Engineer: The target is anhydro-N-acetylmuramic acid kinase from Actinomycetes, possibly a single domain of it.

Target sequence: MTEHEADAETVSTPRLSLRRPVHDDVGAMLAVHRDPRTCAHNPSDRLRTEAEAERLFHRWDDQWERFGIGYLVLREHDSATVLGFCGVKSLLLKDRAVLNLFYRLAPSVWGRGLASEAARAVVIWARLRVPGPPIIARVRPANTASQHVARRAGLRRAAHLDGPGPDGLDWLYATDWPD

Starting minibinder: SDEEIKVIIKLTKKLIKSIAKTIKKFKGSEEDEKDRKLLIQFVKMMQFRLKNFPQTEEVKEYMKLLEKLLSKLENMQ

Structure prediction before any mutation:
Amino acid sequence: MTEHEADAETVSTPRLSLRRPVHDDVGAMLAVHRDPRTCAHNPSDRLRTEAEAERLFHRWDDQWERFGIGYLVLREHDSATVLGFCGVKSLLLKDRAVLNLFYRLAPSVWGRGLASEAARAVVIWARLRVPGPPIIARVRPANTASQHVARRAGLRRAAHLDGPGPDGLDWLYATDWPD
Amino acid sequence: SDEEIKVIIKLTKKLIKSIAKTIKKFKGSEEDEKDRKLLIQFVKMMQFRLKNFPQTEEVKEYMKLLEKLLSKLENMQ
Repeated sequence: MTEHEADAETVSTPRLSLRRPVHDDVGAMLAVHRDPRTCAHNPSDRLRTEAEAERLFHRWDDQWERFGIGYLVLREHDSATVLGFCGVKSLLLKDRAVLNLFYRLAPSVWGRGLASEAARAVVIWARLRVPGPPIIARVRPANTASQHVARRAGLRRAAHLDGPGPDGLDWLYATDWPD
Repeated sequence: SDEEIKVIIKLTKKLIKSIAKTIKKFKGSEEDEKDRKLLIQFVKMMQFRLKNFPQTEEVKEYMKLLEKLLSKLENMQ
């Protein structure tokens, strides 16, 4: 694999370095997802054991292997400390290929605009990497912070696409949606 | 722009390789069927995008590779 091909799995922002997860990230995945504050609106996402985090890592890695794009690990520049995760997941919504935007940051860095910064960069990056599918975000109605991030990333409310999720009704935000 | 086109063409090569690898791993599960339907759409979207690019030899080569992938994906049912 060339240096250029490896760099296609990274994203840089003014404050953040984003990269594809590796197995050594499983500990950080558990730490972020076990905190009840990070999964307060999506309790089904909470992880409790390293075995659960290991399985989640393999699901994230399988997305990358199958579709050539996935979630990224967030760090500040020149730091080994994982701040959270942001990226896209390839899936079907109503038989249409979409990229589902995801962002989850450790509570210690909330309130600094980092989720919005990462999400904006991920949307731009994803549109260049994978041709044409809408980018969506599914957000619980009560999760106003996450809705703000979706809007800051350039997604718009698409209420006609609202539907059930694992933790109840999800409101849907999207880039351009054909009809 | 010419620079955006060059980037997209390089990423197209990587995506073609990833899709080809994924097709070889399919075992007919329900999840594989969902992925097959998704990949058909990715390939069609890539073809649409490339049709609007200058038709250099490289773009023509990738259009041919995408057509082969689409045929494989559509004939797996």

All structures and outcomes here are computed predictions, untested by experiment.

The first mutant combines K10R and K34M. Binder K10 has no steady contact, and K34 just grazes target L92. How does it fare?

Analyst: It is a poorer predicted binder, so the starting sequence remains the working design. R10 brushes target H4 and M34 settles against target L92. These contacts don't explain the decline.

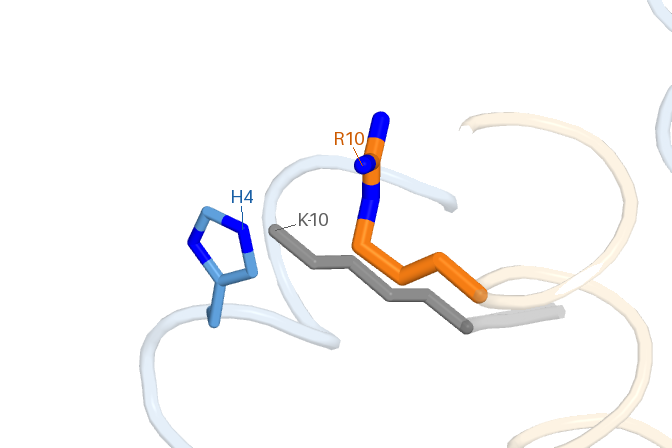
K10R near target H4, with the old side chain gray, the new one orange and target residues blue. Each close-up shows one of several predicted models, with close polar atoms joined by dashes; only those that persist from model to model count as bonds in the text.

Engineer: What about M46V with R49I, in the binder's second helix? M46 has no lasting partner, while R49 lies against target P131.

Analyst: The calculation strongly disfavors the pair. I49 still meets target P131, and V46 stays out of contact. Both new side chains branch close to the backbone, which may suit a helix poorly, but their effects can't be separated.

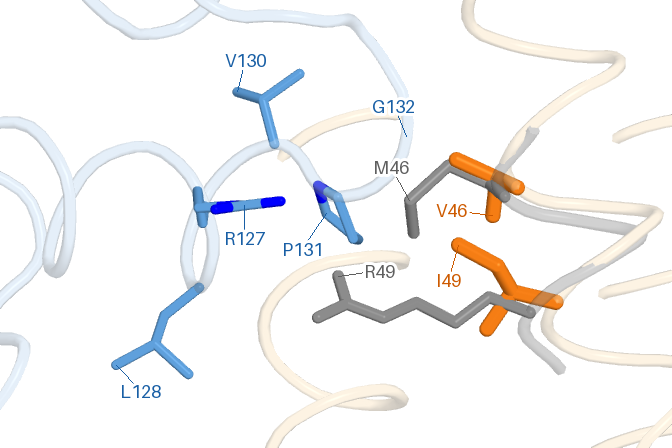
R49I and M46V, with target R127, L128, V130, P131 and G132.

Engineer: Binder D35 forms a salt bridge with target R66 and leans on F67. What if D35E comes with M46I?

Analyst: That is predicted to be damaging. E35 keeps both interactions and I46 skims target P131, but binder F42 loses target F67. The longer acid or the branched isoleucine may disturb the nearby packing.

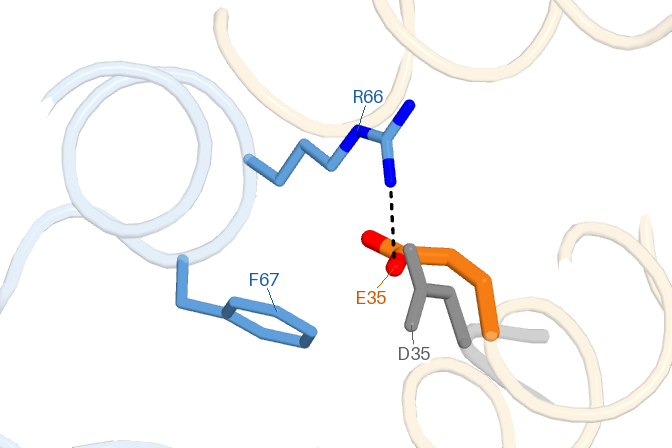
D35E beside target R66 and F67.

Engineer: And I8Y with M45D? Binder I8, in the first helix, grazes target L128, while M45 covers target G132 and P133.

Analyst: This mutant is disfavored. Y8 reaches target P131, but D45 holds only G132, and binder R49 loses P131. A short, charged side chain probably makes a poor cover for this nonpolar target loop, though Y8 may contribute.

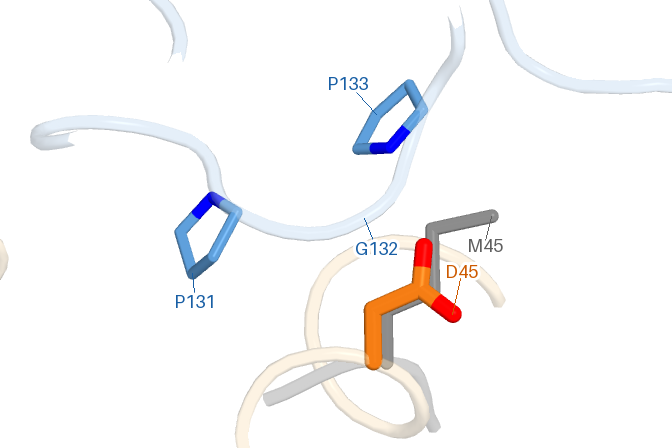
M45D at target P131, G132 and P133.

Engineer: Binder L38 nestles among target F67, S90, L91, L92 and A97. How does L38E do alongside I8M, near target L128?

Analyst: It makes a much poorer predicted binder. M8 contacts target L128 and P131, but E38 gives up S90 and A97, and binder Q41 loses its hydrogen bond to target D95. The likely cost is burying a charge in a largely hydrophobic patch.

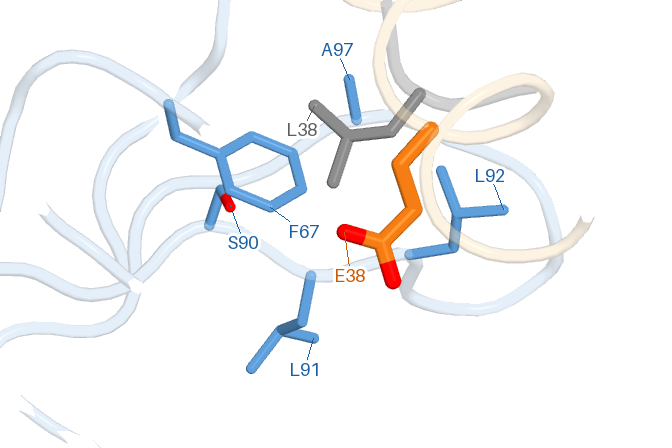
L38E among target F67, S90, L91, L92 and A97.

Engineer: What does K10H do alone, given that this binder lysine has no steady partner?

Analyst: It is predicted to be damaging. H10 finds no partner either. Elsewhere some contacts form, and binder S18 loses its hydrogen bond to the backbone of target E65, but no clear cause emerges.

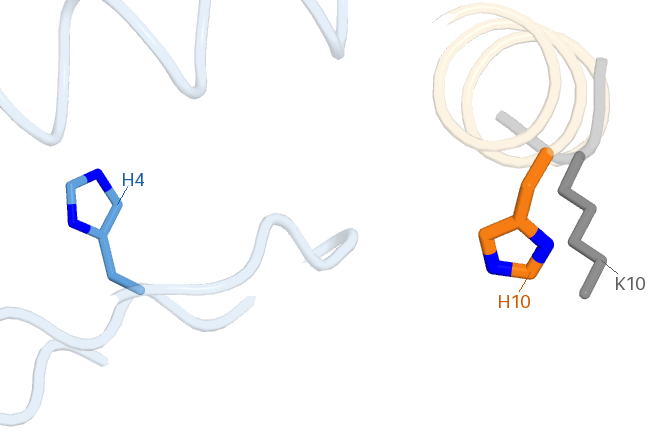
K10H near target H4.

Engineer: Suppose L38E, in the patch around target F67, is paired with K37E. Binder K37 rests on target L92.

Analyst: The calculation heavily disfavors that. The binder shifts its pose: E37 has no stable contact, and E38 leaves the patch to meet target R59 and form a salt bridge with K89. Both mutants carrying E38 do badly, suggesting that the patch needs a nonpolar partner.

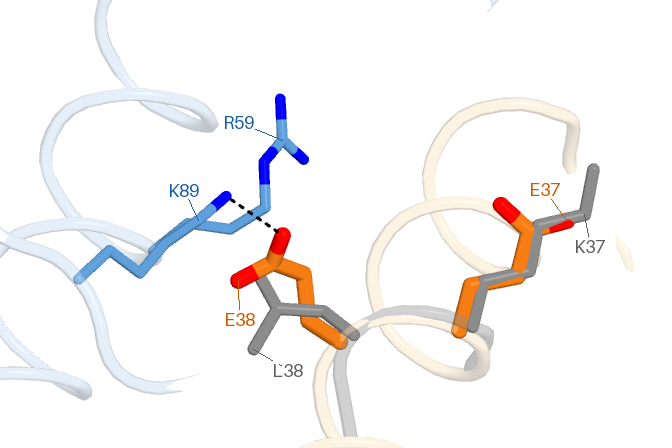
L38E and K37E with target R59 and K89, the old binder overlaid on the new pose.

Engineer: Binder Q41 hydrogen-bonds to the backbone of target D95 and A97, and lies along R96 and A97. What happens with Q41V?

Analyst: Predicted binding is far poorer. V41 retains only a contact with target A97. Valine's short, branched side chain cannot make those hydrogen bonds and suits a helix less well, and either could matter.

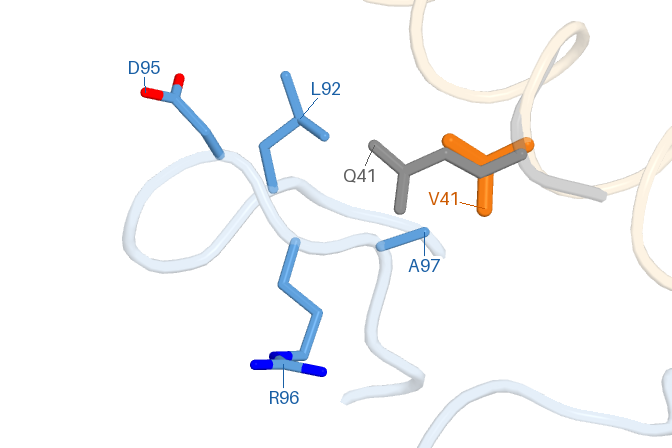
Q41V with target L92, D95, R96 and A97.

Engineer: How about E31K? Binder E31, in the second helix, has no steady contact.

Analyst: It is predicted to be highly advantageous and joins the working design. K31 forms a salt bridge with target D62, although it also sits near the positive R66. Reversing the charge plausibly turns repulsion from D62 into attraction.

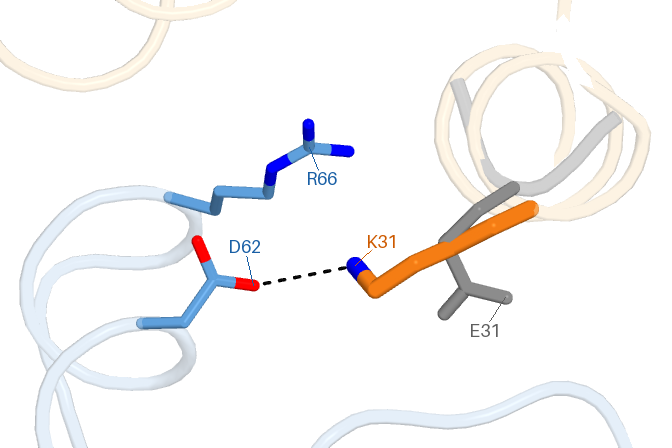
E31K with target D62 and R66.

Engineer: On that background, what does Q41E do to the binder glutamine that bonds to the backbone of target D95 and A97?

Analyst: It is predicted to be tolerated, with no real change, and isn't kept. E41 loses those bonds and lies against target L92, while binder I8 and T12 gain contacts around target P131. These may compensate, so the bonds don't look indispensable here.

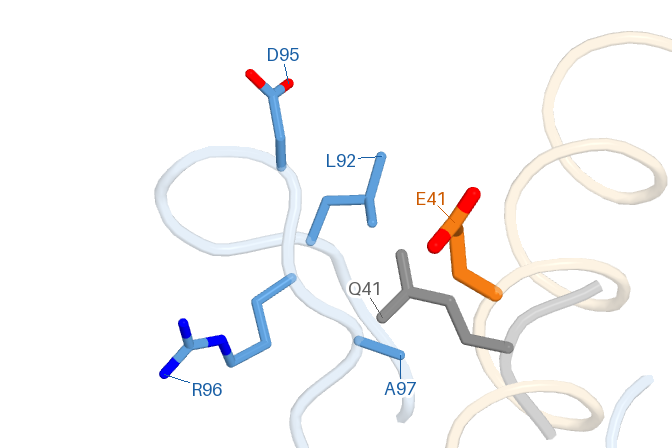
Q41E with target L92, D95, R96 and A97.

Engineer: Take L15Q with S18T, in the first helix. Binder L15 lightly touches target F67, G68, R129 and V130, and S18 now only skims target E65, R66 and G68.

Analyst: This is a better predicted binder, and both mutations are carried forward. Q15 hydrogen-bonds to target R129 and the backbone of F67, while T18 sits against F67. Loose contacts seem to become specific ones, though neither mutation can be credited alone.

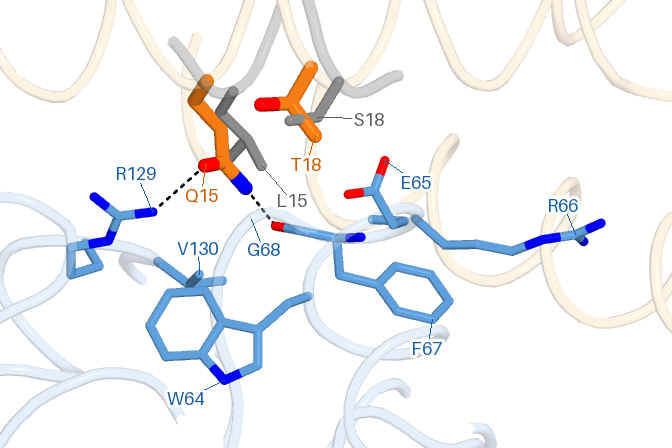
S18T and L15Q with target W64 through G68, R129 and V130.

Engineer: What about F26Y together with Q41E? Binder F26, in a loop, rests on target R66, and Q41 still bonds to the backbone of target D95 and A97.

Analyst: The pair is predicted to be very damaging. Y26 loses steady contact, E41 only grazes the target, and binder Q15 loses its bond to target R129. The earlier tolerance of Q41E casts suspicion on Y26, but the background has changed too.

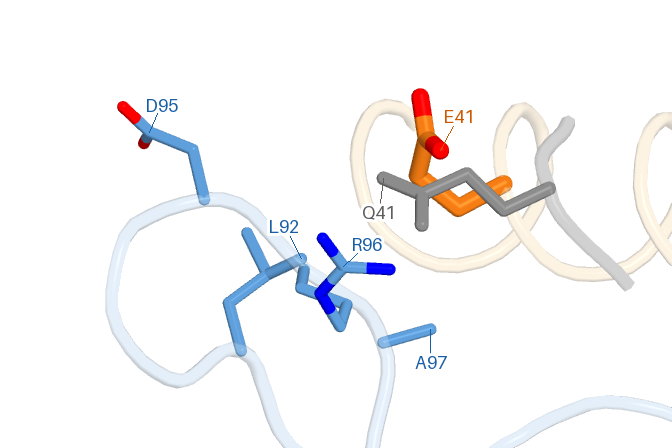
Q41E near target L92, D95, R96 and A97.

Engineer: And K34R with D35E? Binder K34 brushes target L92, and D35 pairs with target R66 while touching F67.

Analyst: That mutant is strongly disfavored. R34 remains marginal. E35 keeps the salt bridge but comes close to target D62, and binder L38 loses target A97. Repulsion between the acids may contribute, though it doesn't appear in the earlier D35E mutant, so poor fit of the longer chain is the more general guess.

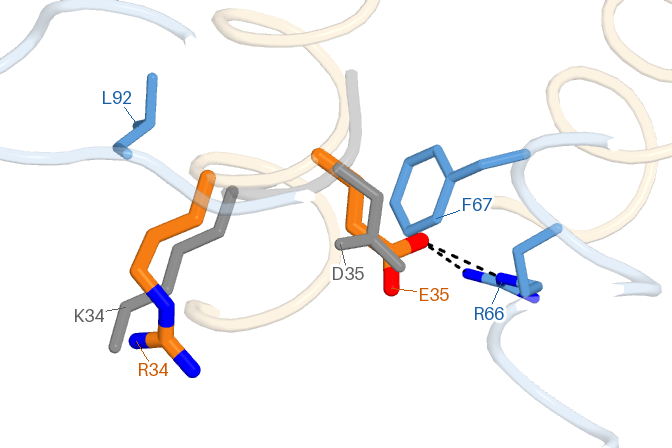
D35E and K34R with target R66, F67 and L92.

Engineer: Binder M45 now spans target P131, G132 and P133. How does M45L compare?

Analyst: The prediction is essentially unchanged, and the working design keeps methionine. L45 contacts target G132 and P133 but not P131. Another nonpolar side chain apparently covers enough of the loop.

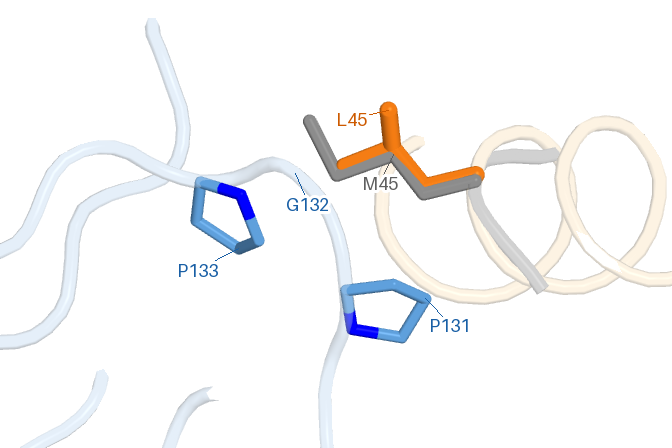
M45L at target P131, G132 and P133.

Engineer: Consider V7W with F42L. Binder V7 touches target A6, and F42 sits among target F67, S90, A97, V130 and P133.

Analyst: The pair is predicted to be tolerated, without gain, and is left behind. L42 keeps only target P133, while W7 meets target A6 and L128 as other binder residues lose L128. Tryptophan might offset the lost packing, or F42 may matter less than its contacts suggest.

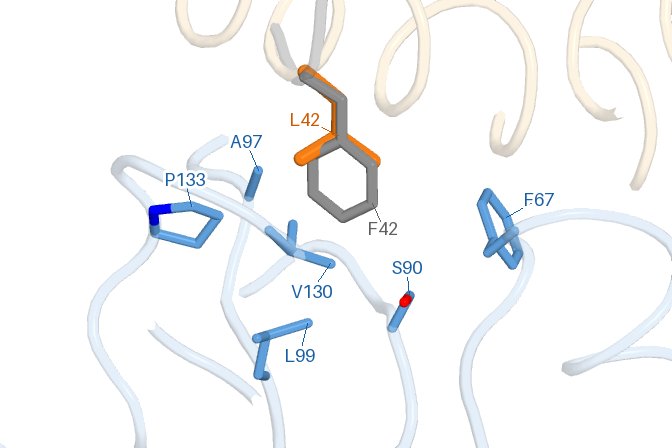
F42L among target F67, S90, A97, L99, V130 and P133.

Engineer: What comes of E4L with M45Y? Binder E4 lies against target L128, and M45 over target P131 to P133.

Analyst: The calculation favors this mutant, which becomes the working design. L4 only brushes target L128, Y45 covers the same loop residues as methionine, and binder K14 gains contact with target E5. An aromatic ring may fit well against the prolines, though removing the acid at position 4 could also help.

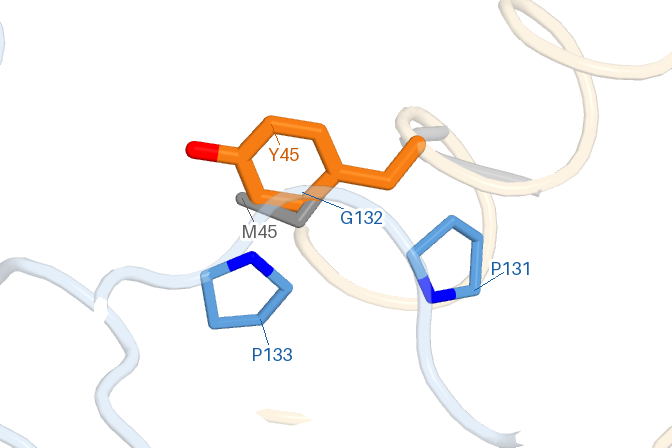
M45Y at target P131, G132 and P133.

Engineer: Binder T18 sits on target F67, and binder D32 forms a salt bridge with target R66. What about T18N with D32E?

Analyst: The result is a far poorer predicted binder. N18 leaves target F67 and merely skims E65 and G68, while E32 loses the salt bridge. Binder K25 also loses its pairing with target E65. Both mutations look conservative, but this region probably depends on side-chain shape and length.

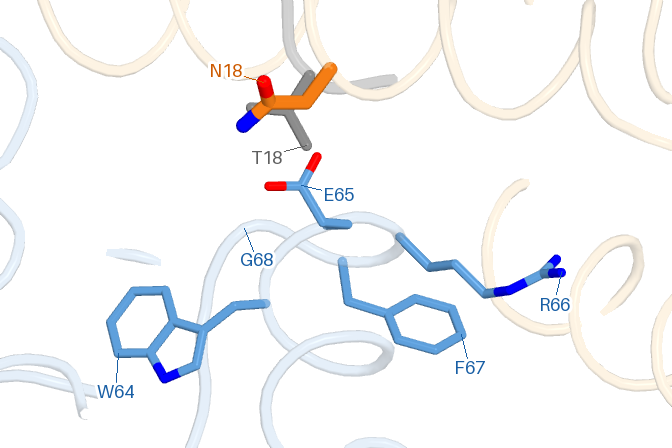
T18N with target W64, E65, R66, F67 and G68.

Engineer: How does D35G with R49Q fare? Binder D35 engages target R66 and F67, while R49 touches target P131 and hydrogen-bonds to the backbone of L128.

Analyst: It is predicted to be about neutral and isn't adopted. G35 has only faint contacts, and Q49 keeps target P131 without the hydrogen bond. Binder K31 now lies against target R66 and bonds to it through its own backbone, perhaps making up for the missing salt bridge.

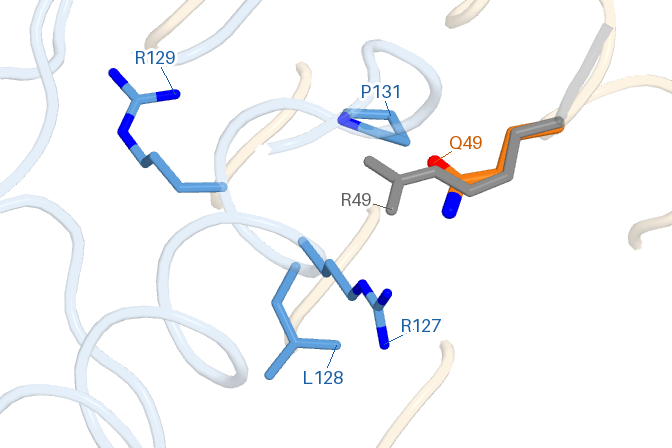
R49Q with target R127, L128, R129 and P131.

Engineer: Which design comes out best overall?

Analyst: The one carrying E4L, L15Q, S18T, E31K and M45Y. It is a far better predicted binder than the start, with a confidently modelled interface.

Final sequence: SDELIKVIIKLTKKQIKTIAKTIKKFKGSEKDEKDRKLLIQFVKYMQFRLKNFPQTEEVKEYMKLLEKLLSKLENMQ

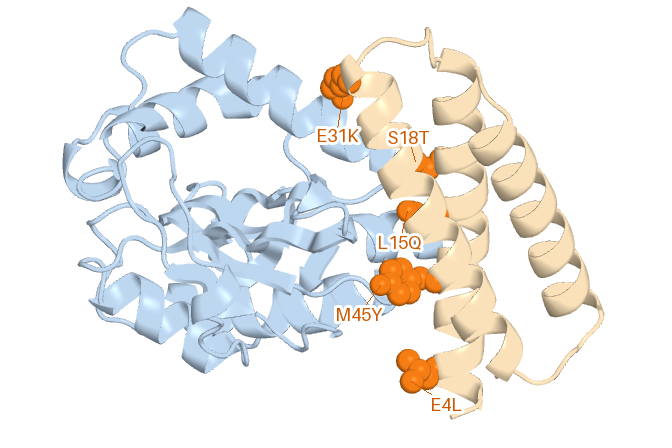
The whole final complex, with the target pale blue, the binder pale orange and the side chains that differ from the start as orange spheres.

Engineer: So what does this target want from a binder?

Analyst: The predictions favor a nonpolar center, with binder L38, L39 and F42 around target F67, and L38 reaching the neighboring strands. Leucine at 42 is tolerated, at least alongside W7. At binder position 45, methionine, leucine or tyrosine suits the target's P131 to P133 loop, with tyrosine favored in company with L4.

Around that center, they favor well-placed polar groups. The clearest gain is lysine at binder position 31, facing target D62. Binder Q15 and T18 are favored together beside target F67, and Q41 reaches the backbone of target D95 and A97. Binder D32 and D35 pair with target R66, although the D35 bridge appears replaceable.

Among single binder mutations, the predictions argue against valine at 41 and histidine at 10. With less certainty, because they come in pairs, they also disfavor acids at 38 or 45, the longer glutamate at 32 or 35, tyrosine at 26, asparagine at 18, and side chains that branch near the backbone at 46 and 49.